The target is a DinB family protein from an unclassified Microbacterium.

Target sequence: MTDLIALLRRRHTIANSLYLDLLDALPPDRLRARLPGVRSSPVSNHFWCVVGARESYVRAARAGSWQGFDCSLADDEDADQVRAALEQSAAEVDAWLGELDPGDADSIEVALRLLEHETQHHGQLIRYLYAVPLPVPASWVQRYVLEPE

Starting minibinder: GMTLEELLEEKGISLESLIIKLPSVIKEAQKSGKSLEDAEPEKLEEVIDNFDKLTDEEIYEILFQ

Computed backbone of the complex, before any changes:
């Protein structure tokens, strides 16, 4: 029988590894890139949002109620700060997941909602990979069955 | 008054989906010490109902000015 908490931790770990691979593939100035010709946030704000959601959802789960969105990442145009924030926030999520009781439906729901948020950003960023374009990491090609450049 | 969570539940909208739509707006609000929860429910509803017709700057002005 598969352990639910182990499955959640694995899925969140995979989601984070994809962000790190993308960040490592980006030229420095691509953090400011937007979709051409349509309304969009810069790539940096997607990373900012991911970090902030990790911090905010974990805070909400520990408090038992939504405490607002707040992100500790100071400069989302600084790749080193973005990487450190992704690594640190992912470690915080993983530690929190490791504390969960699989019978606690409310906490499992928060973990699922956070995973949904992570993967929705992946889907949004796929548009950037094709349209800007951005370098497409091999792990994204493989995970999402993307067309190579 | 009605909270952000209550409005989203009434509208059938997930918080995580709303956050993805507004990262630039939320980031700018945070710089000014504001959050989506500070906006009046009527203004949040106006933004949600008209999202595709508004720029990020217009959304910020509706919610926080």
């Amino acid at each position: 029988m598969t352990d639910l908490i182990a499955l959640l931790r694995r899925r969140h770990t995979i989601a984070n590894s994809l962000y790190l691979d993308l960040l490592d593939a980006l030229p420095p100035d691509r953090l400011r890139a937007r979709l051409p010709g349509v309304r969009s946030s810069p790539v940096s704000n997607h990373f900012w949002c991911v970090v902030g959601a990790r911090e905010s959802y974990v805070r909400a789960a520990r408090a038992g109620s939504w405490q607002g969105f707040d992100c500790s990442l100071a400069d989302d145009e600084d790749a080193d700060q973005v990487r450190a924030a992704l690594e640190q926030s992912a470690a915080e999520v993983d530690a929190w997941l490791g504390e969960l009781d699989p019978g606690d439906a409310d906490s499992i729901e928060v973990a699922l909602r956070l995973l949904e948020h992570e993967t929705q950003h992946h889907g949004q960023l796929i548009r950037y990979l094709y349209a800007v374009p951005l370098p497409v990491p091999a792990s994204w090609v493989q995970r999402y069955v993307l067309e190579p450049e | 008054g009605m909270t952000l969570e209550e409005l989203l539940e009434e509208k059938g909208i997930s918080l995580e989906s709303l956050i993805i739509k507004l990262p630039s707006v939320i980031k700018e609000a945070q710089k000014s010490g504001k959050s989506l929860e500070d906006a009046e429910p009527e203004k949040l509803e106006e933004v949600i109902d008209n999202f595709d017709k508004l720029t990020d700057e217009e959304i910020y002005e509706i919610l926080f000015q």

All structures here are computed, and every effect on binding is inferred from them rather than measured.

The first mutant is Ser24Pro/Glu40Asp/Phe51Tyr. The binder's Ser24 hydrogen-bonds to target Ser41 and Asn45, its Phe51 rests on target Arg39, and its Glu40 has no lasting contact. Does this raise predicted binding?

Result: It doesn't; it lowers it. Tyr51 stays on Arg39, but Pro24 only grazes serine's partners. The lost hydrogen bonds, or a second proline beside binder Pro23, may be responsible.

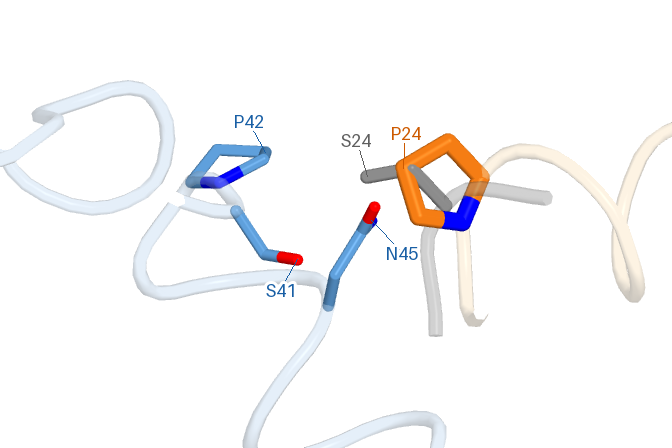
Ser24Pro near target Ser41 and Asn45, with the old side chain gray, the new one orange and target residues blue. Each close-up shows one of several predicted models, with close polar atoms joined by dashes; a bond that most other predictions lack is treated as absent in the text.

Binder Ile20, in helix 2, lies against target His117, Gln120 and His121. Would you keep Ile20Leu or drop it?

Result: Keep it; predicted binding improves, and this becomes the running best. Leucine trades His117 for target Gln124. Branching farther from the backbone, it probably fits this surface better, and it generally favors helices.

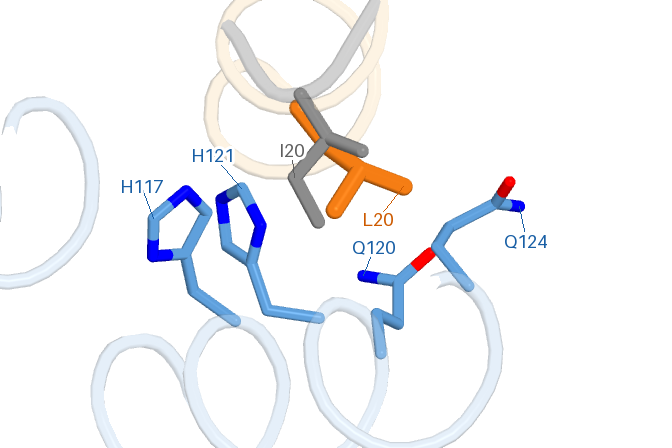
Ile20Leu with target His117, Gln120, His121 and Gln124.

Binder Glu16 forms a salt bridge with target Arg113 and hydrogen-bonds to Tyr57. Binder Lys27 lies on target Trp48 and pairs with Asp76. What happens to binding with Glu16Lys/Lys27His?

Result: It is predicted to fall sharply, and no reliable binding arrangement emerges. Lysine would bring positive charge to Arg113, while histidine is shorter than lysine and mostly neutral, so both salt bridges are probably lost.

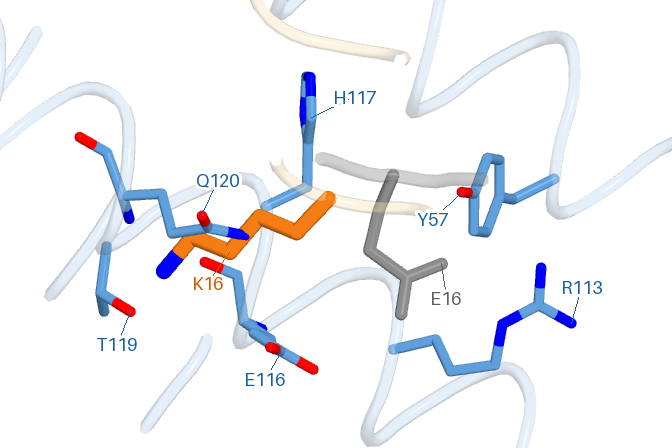
Glu16Lys overlaid on the earlier design's pose, near target Tyr57, Arg113 and Glu116.

Besides Glu16, consider binder Ile19, against target Trp66, Phe69 and His117, and binder Gln30, which touches target Trp48 and Asp70 and bonds to the Cys71 backbone. Does Glu16Leu/Ile19Lys/Gln30Thr help or harm?

Result: It harms predicted binding badly, leaving the complex uncertain. Removing the acid, placing a charge among aromatic rings and shortening a hydrogen-bonding side chain could each contribute.

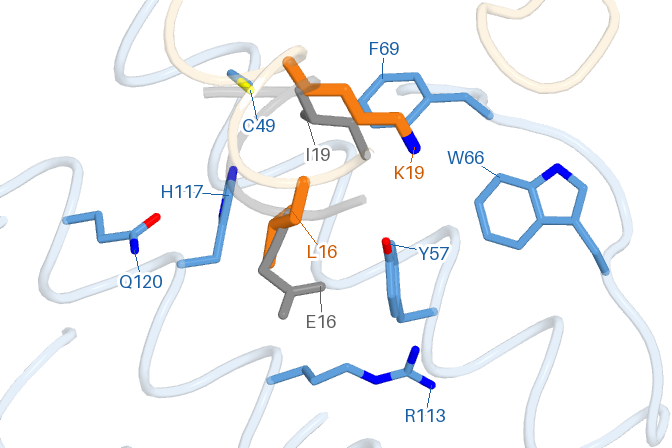
Glu16Leu and Ile19Lys with target Tyr57, Trp66, Phe69 and Arg113.

Ile19Tyr/Lys27Gln alters the binder's contacts with target Trp66 and Phe69, and with Trp48 and Asp76. Does predicted binding rise?

Result: It doesn't; it drops steeply, and the binder cannot be placed with confidence. Tyrosine may be too bulky for isoleucine's niche, although this pair cannot separate the two substitutions.

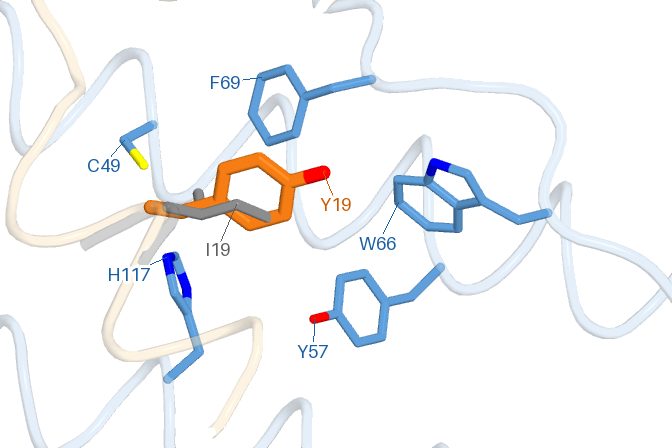
Ile19Tyr among target Tyr57, Trp66, Phe69 and His117.

Binder Ile26 nestles against target Trp48 and Phe69, near Ile19's aromatic patch, while binder Glu37 reaches from a loop to hydrogen-bond with target Trp66. Would you keep Ile19Glu/Ile26Tyr/Glu37Lys?

Result: Drop it; predicted binding suffers greatly, with no trustworthy pose. Position 19 has now been changed in three heavily weakened mutants, suggesting that it needs a modest hydrophobic side chain, though it never changes alone.

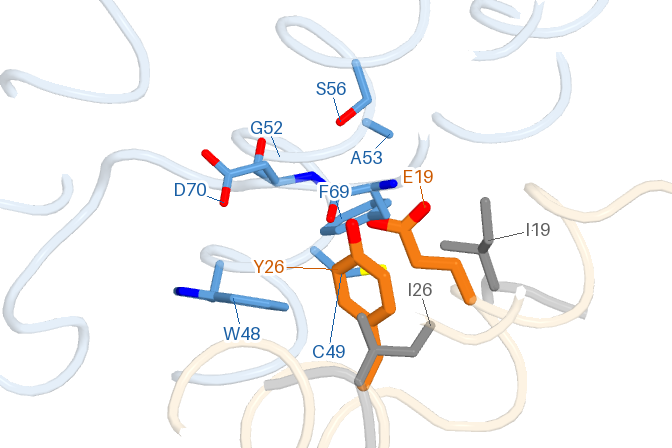
Ile19Glu and Ile26Tyr overlaid on the earlier design's pose, near target Trp48, Cys49 and Phe69.

Binder Pro23 sits against target Asn45 and Cys49, and Ser24 bonds to target Ser41 and Asn45. What happens with Pro23Ser/Ser24Pro?

Result: Binding likely goes up, making this the running best. Ser23 hydrogen-bonds to Asn45 and touches Cys49, while Pro24 leans on Asn45. Pro24 also appeared in the first mutant, so context seems to matter: moving the proline may suit the helix better than doubling it.

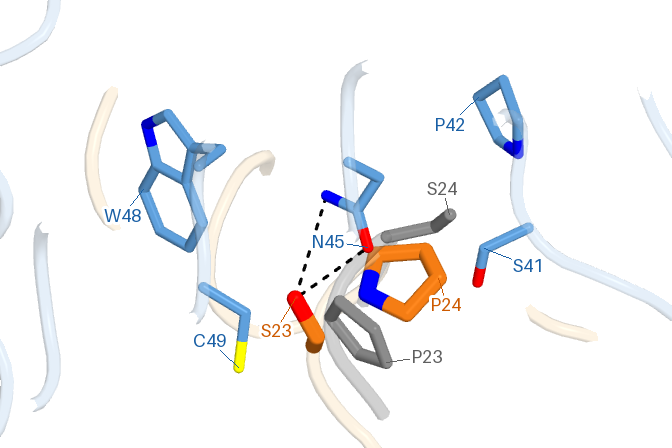
Pro23Ser and Ser24Pro with target Ser41, Asn45, Trp48 and Cys49.

Binder Glu16, Lys27 and Glu37 still engage target Arg113, Asp76 and Trp66, respectively. Does Glu16Lys/Lys27Arg/Glu37Asp help or harm?

Result: It does severe harm in the prediction, which settles on no dependable complex. Two substitutions conserve charge, leaving the reversal beside Arg113 as the leading suspect.

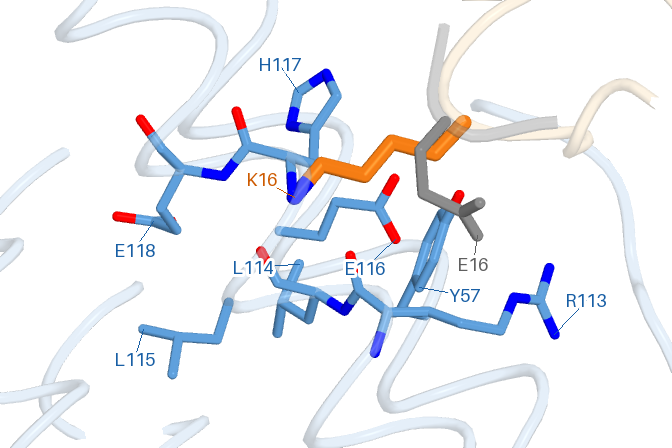
Glu16Lys overlaid on the earlier design's pose, beside target Tyr57, Arg113 and His117.

Binder Ser23 bonds to target Asn45 and touches Cys49. Does Ser23Gly raise predicted binding?

Result: It doesn't; binding is about flat, and serine stays. Glycine bonds to Asn45 through its backbone, so the hydroxyl appears dispensable.

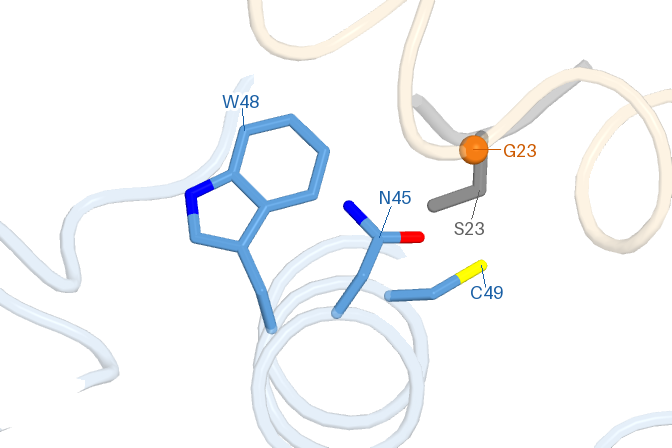
Ser23Gly with target Asn45, Trp48 and Cys49.

Binder Phe51, in helix 3, meets target Arg39 with both its ring and a backbone hydrogen bond. Keep Phe51Trp or drop it?

Result: Either way; predicted binding hardly shifts, and phenylalanine remains. Tryptophan preserves both interactions, so a larger ring apparently offers the arginine nothing more.

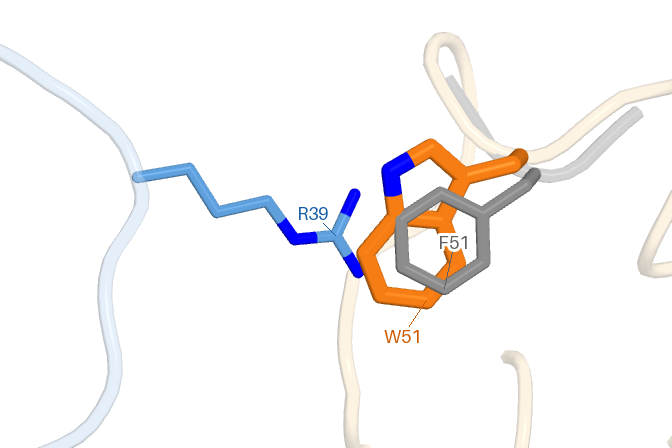
Phe51Trp beside target Arg39.

Binder Lys27 spans target Trp48 and Asp76, and binder Glu37 holds target Trp66. What becomes of binding with Lys27Arg/Glu37Lys?

Result: It likely goes down. Arg27 retains lysine's partners, but Lys37 leaves Trp66 for target Gln67 and Gly68. Lysine cannot accept a hydrogen bond from the indole, which may explain the loss.

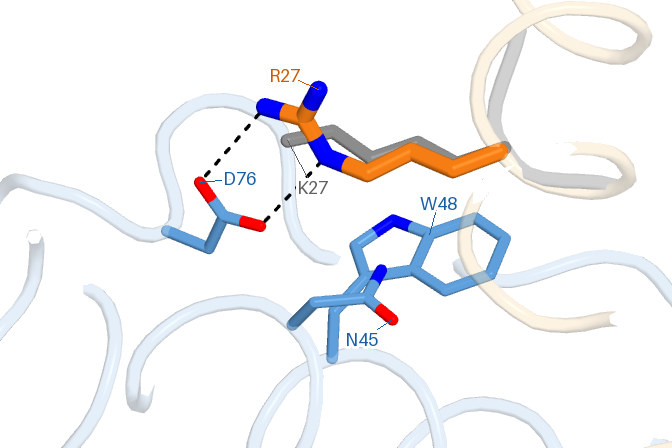
Lys27Arg with target Asn45, Trp48 and Asp76.

Glu16Tyr/Leu20Val/Phe51Ile changes the binder residues facing target Arg113, the Gln120/His121/Gln124 patch and Arg39. Helpful or harmful?

Result: Very harmful to predicted binding. Tyr16 loses the salt bridge and the bond to target Tyr57, Val20 reaches only Gln120, and Ile51 keeps just its backbone bond. The lost acid is a plausible cause, but the effects are entangled.

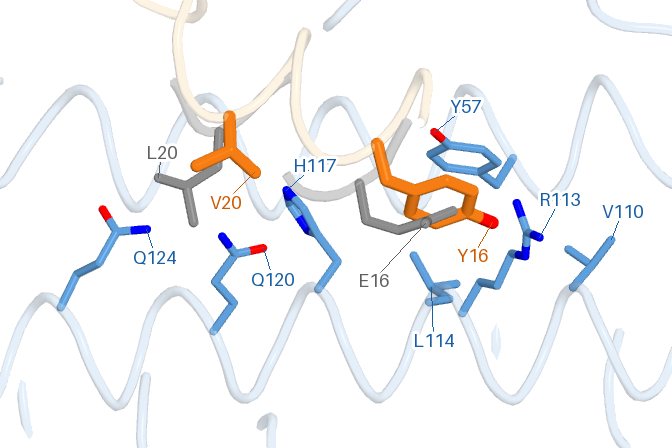
Glu16Tyr and Leu20Val near target Tyr57, Arg113 and Gln120.

Binder Glu37 both touches and hydrogen-bonds to target Trp66. Does Glu37Asp improve predicted binding?

Result: It doesn't; binding is essentially level, so glutamate stays. Aspartate gives up the packing but keeps the hydrogen bond, which seems to be the part that matters.

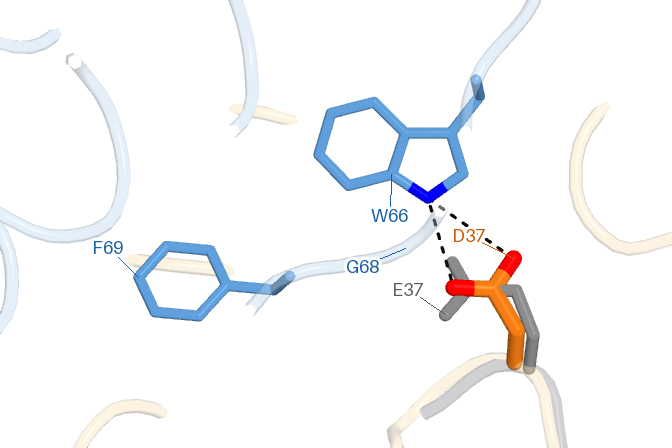
Glu37Asp with target Trp66, Gly68 and Phe69.

Binder Leu20 covers target Gln120, His121 and Gln124, while binder Thr55 only brushes target Arg39. Would you keep Leu20Gln/Thr55Val?

Result: Drop it; predicted binding suffers heavily. Val55 makes no consistent contact, and Gln20 gains hydrogen bonds to both glutamines, so the contacts alone don't explain the loss. Perhaps those bonds fail to repay the cost of taking a polar group out of water.

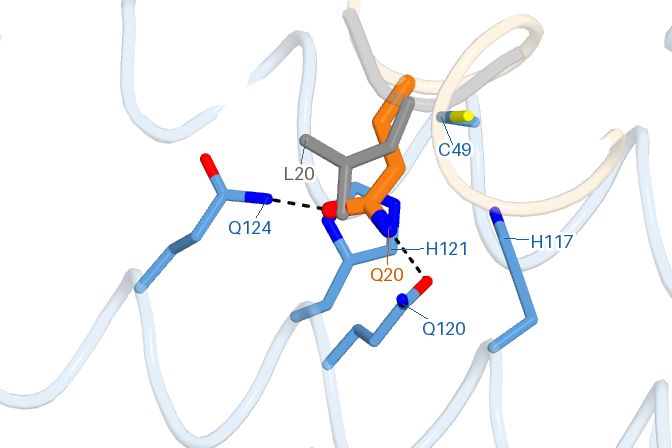
Leu20Gln with target His117, Gln120, His121 and Gln124.

Binder Glu5, in helix 1, has no stable contact, Ile26 lies on target Trp48 and Phe69, and Phe51 meets target Arg39. What happens with Glu5Met/Ile26Met/Phe51Tyr?

Result: Binding likely rises, and all three enter the running best. Met5 reaches target Trp66, Met26 and Tyr51 keep their predecessors' partners, and binder Leu15 picks up target Tyr57. Flexible methionines may mold well to aromatic rings, but no single substitution can claim the gain.

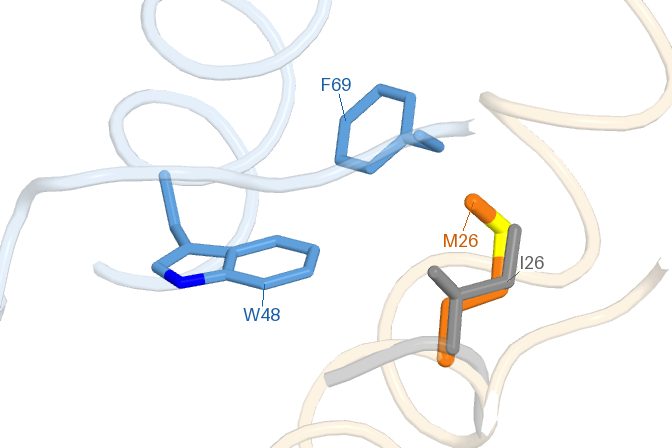
Ile26Met against target Trp48 and Phe69.

Binder Gln30 touches target Asp70 and bonds to the Cys71 backbone, while binder Glu37 bonds to target Trp66. Does Gln30Arg/Glu37Lys help or harm?

Result: It harms predicted binding greatly. Arg30 keeps Cys71 and adds target Trp48 and the Leu73 backbone, but leaves Asp70. Lys37 again abandons Trp66, a likely contributor, though arginine may share the blame.

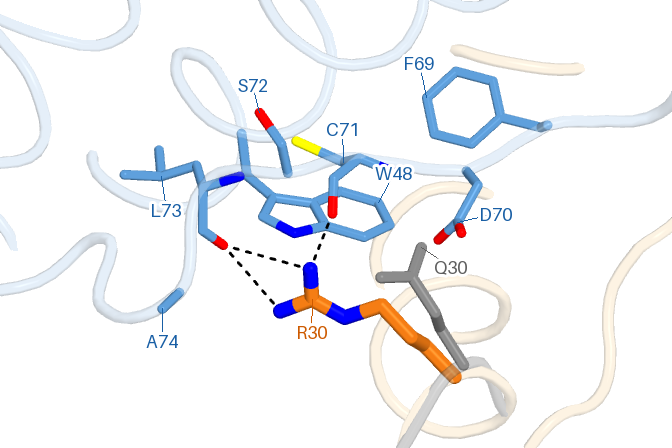
Gln30Arg with target Trp48, Asp70, Cys71 and Leu73.

Glu16Asp/Glu37Asp shortens the binder's acids facing target Arg113 and Trp66. Does that raise predicted binding?

Result: It doesn't; it lowers it. Asp37 still bonds to Trp66, whereas Asp16 loses Arg113 and bonds to target Gln120. Since Glu37Asp alone was neutral earlier, position 16 probably needs glutamate's reach as well as its charge.

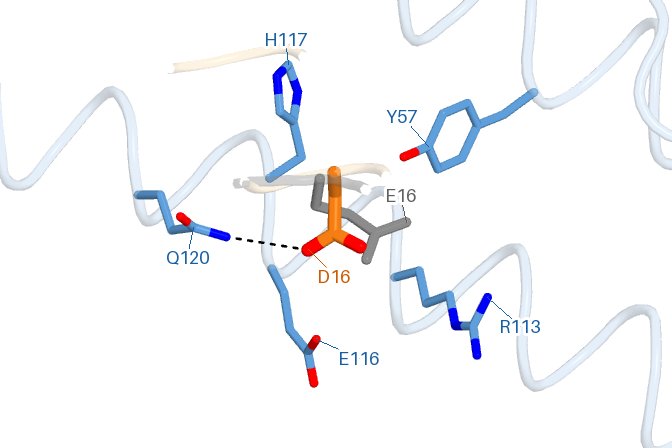
Glu16Asp with target Tyr57, Arg113 and Gln120.

Binder Leu20 lies across target Gln120, His121 and Gln124, and Lys27 pairs with target Asp76 beside Trp48. Keep Leu20Val/Lys27Gln or drop it?

Result: Either way; predicted binding barely moves, and the running best stands. Val20 retains Gln120 and His121, while Gln27 stays on Trp48 and hydrogen-bonds to target Asn45 and Asp76. This suggests that earlier mutants carrying either substitution suffered mainly from their other changes.

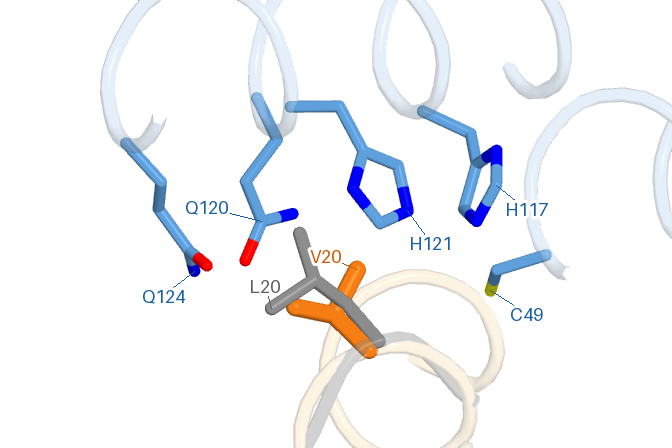
Leu20Val with target His117, Gln120, His121 and Gln124.

The best design overall carries Glu5Met/Ile20Leu/Pro23Ser/Ser24Pro/Ile26Met/Phe51Tyr. It is predicted to bind far better than the starting design, with a confidently modelled interface.

Final sequence: GMTLMELLEEKGISLESLILKLSPVMKEAQKSGKSLEDAEPEKLEEVIDNYDKLTDEEIYEILFQ

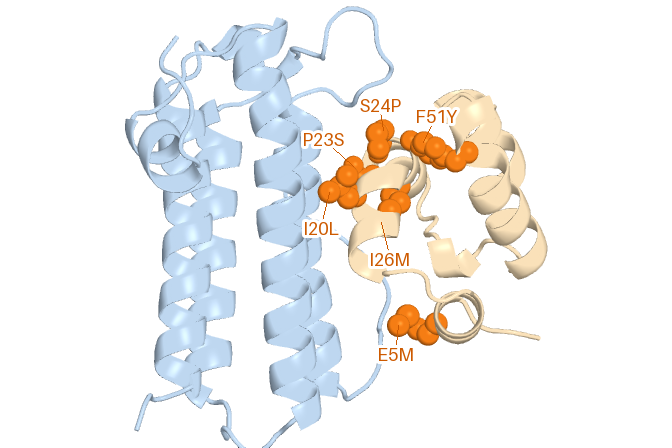
The final complex, target pale blue and binder pale orange, with side chains that differ from the start as orange spheres.

So what does this target want? The predictions favor an interface carried by binder helix 2, with glutamate at 16 reaching target Arg113 and Tyr57. They favor moderate hydrophobic side chains against the target's aromatic rings: isoleucine at 19, and methionines at 26 and at 5 in helix 1, though these arrived together. Position 20 suits leucine and appears to tolerate valine. A small residue at 23 works with proline at 24 against target Asn45.

Around that core, they favor lysine, or possibly arginine or glutamine, at 27 for target Trp48 and Asp76, glutamine at 30 for the Cys71 backbone, and either acid at 37 for Trp66. An aromatic ring at 51 and the salt bridge from binder Asp56 hold target Arg39.

Mostly on the evidence of combined substitutions, the predictions argue against replacing Glu16, putting charge or bulk at 19, glutamine at 20, lysine at 37, or prolines at both 23 and 24.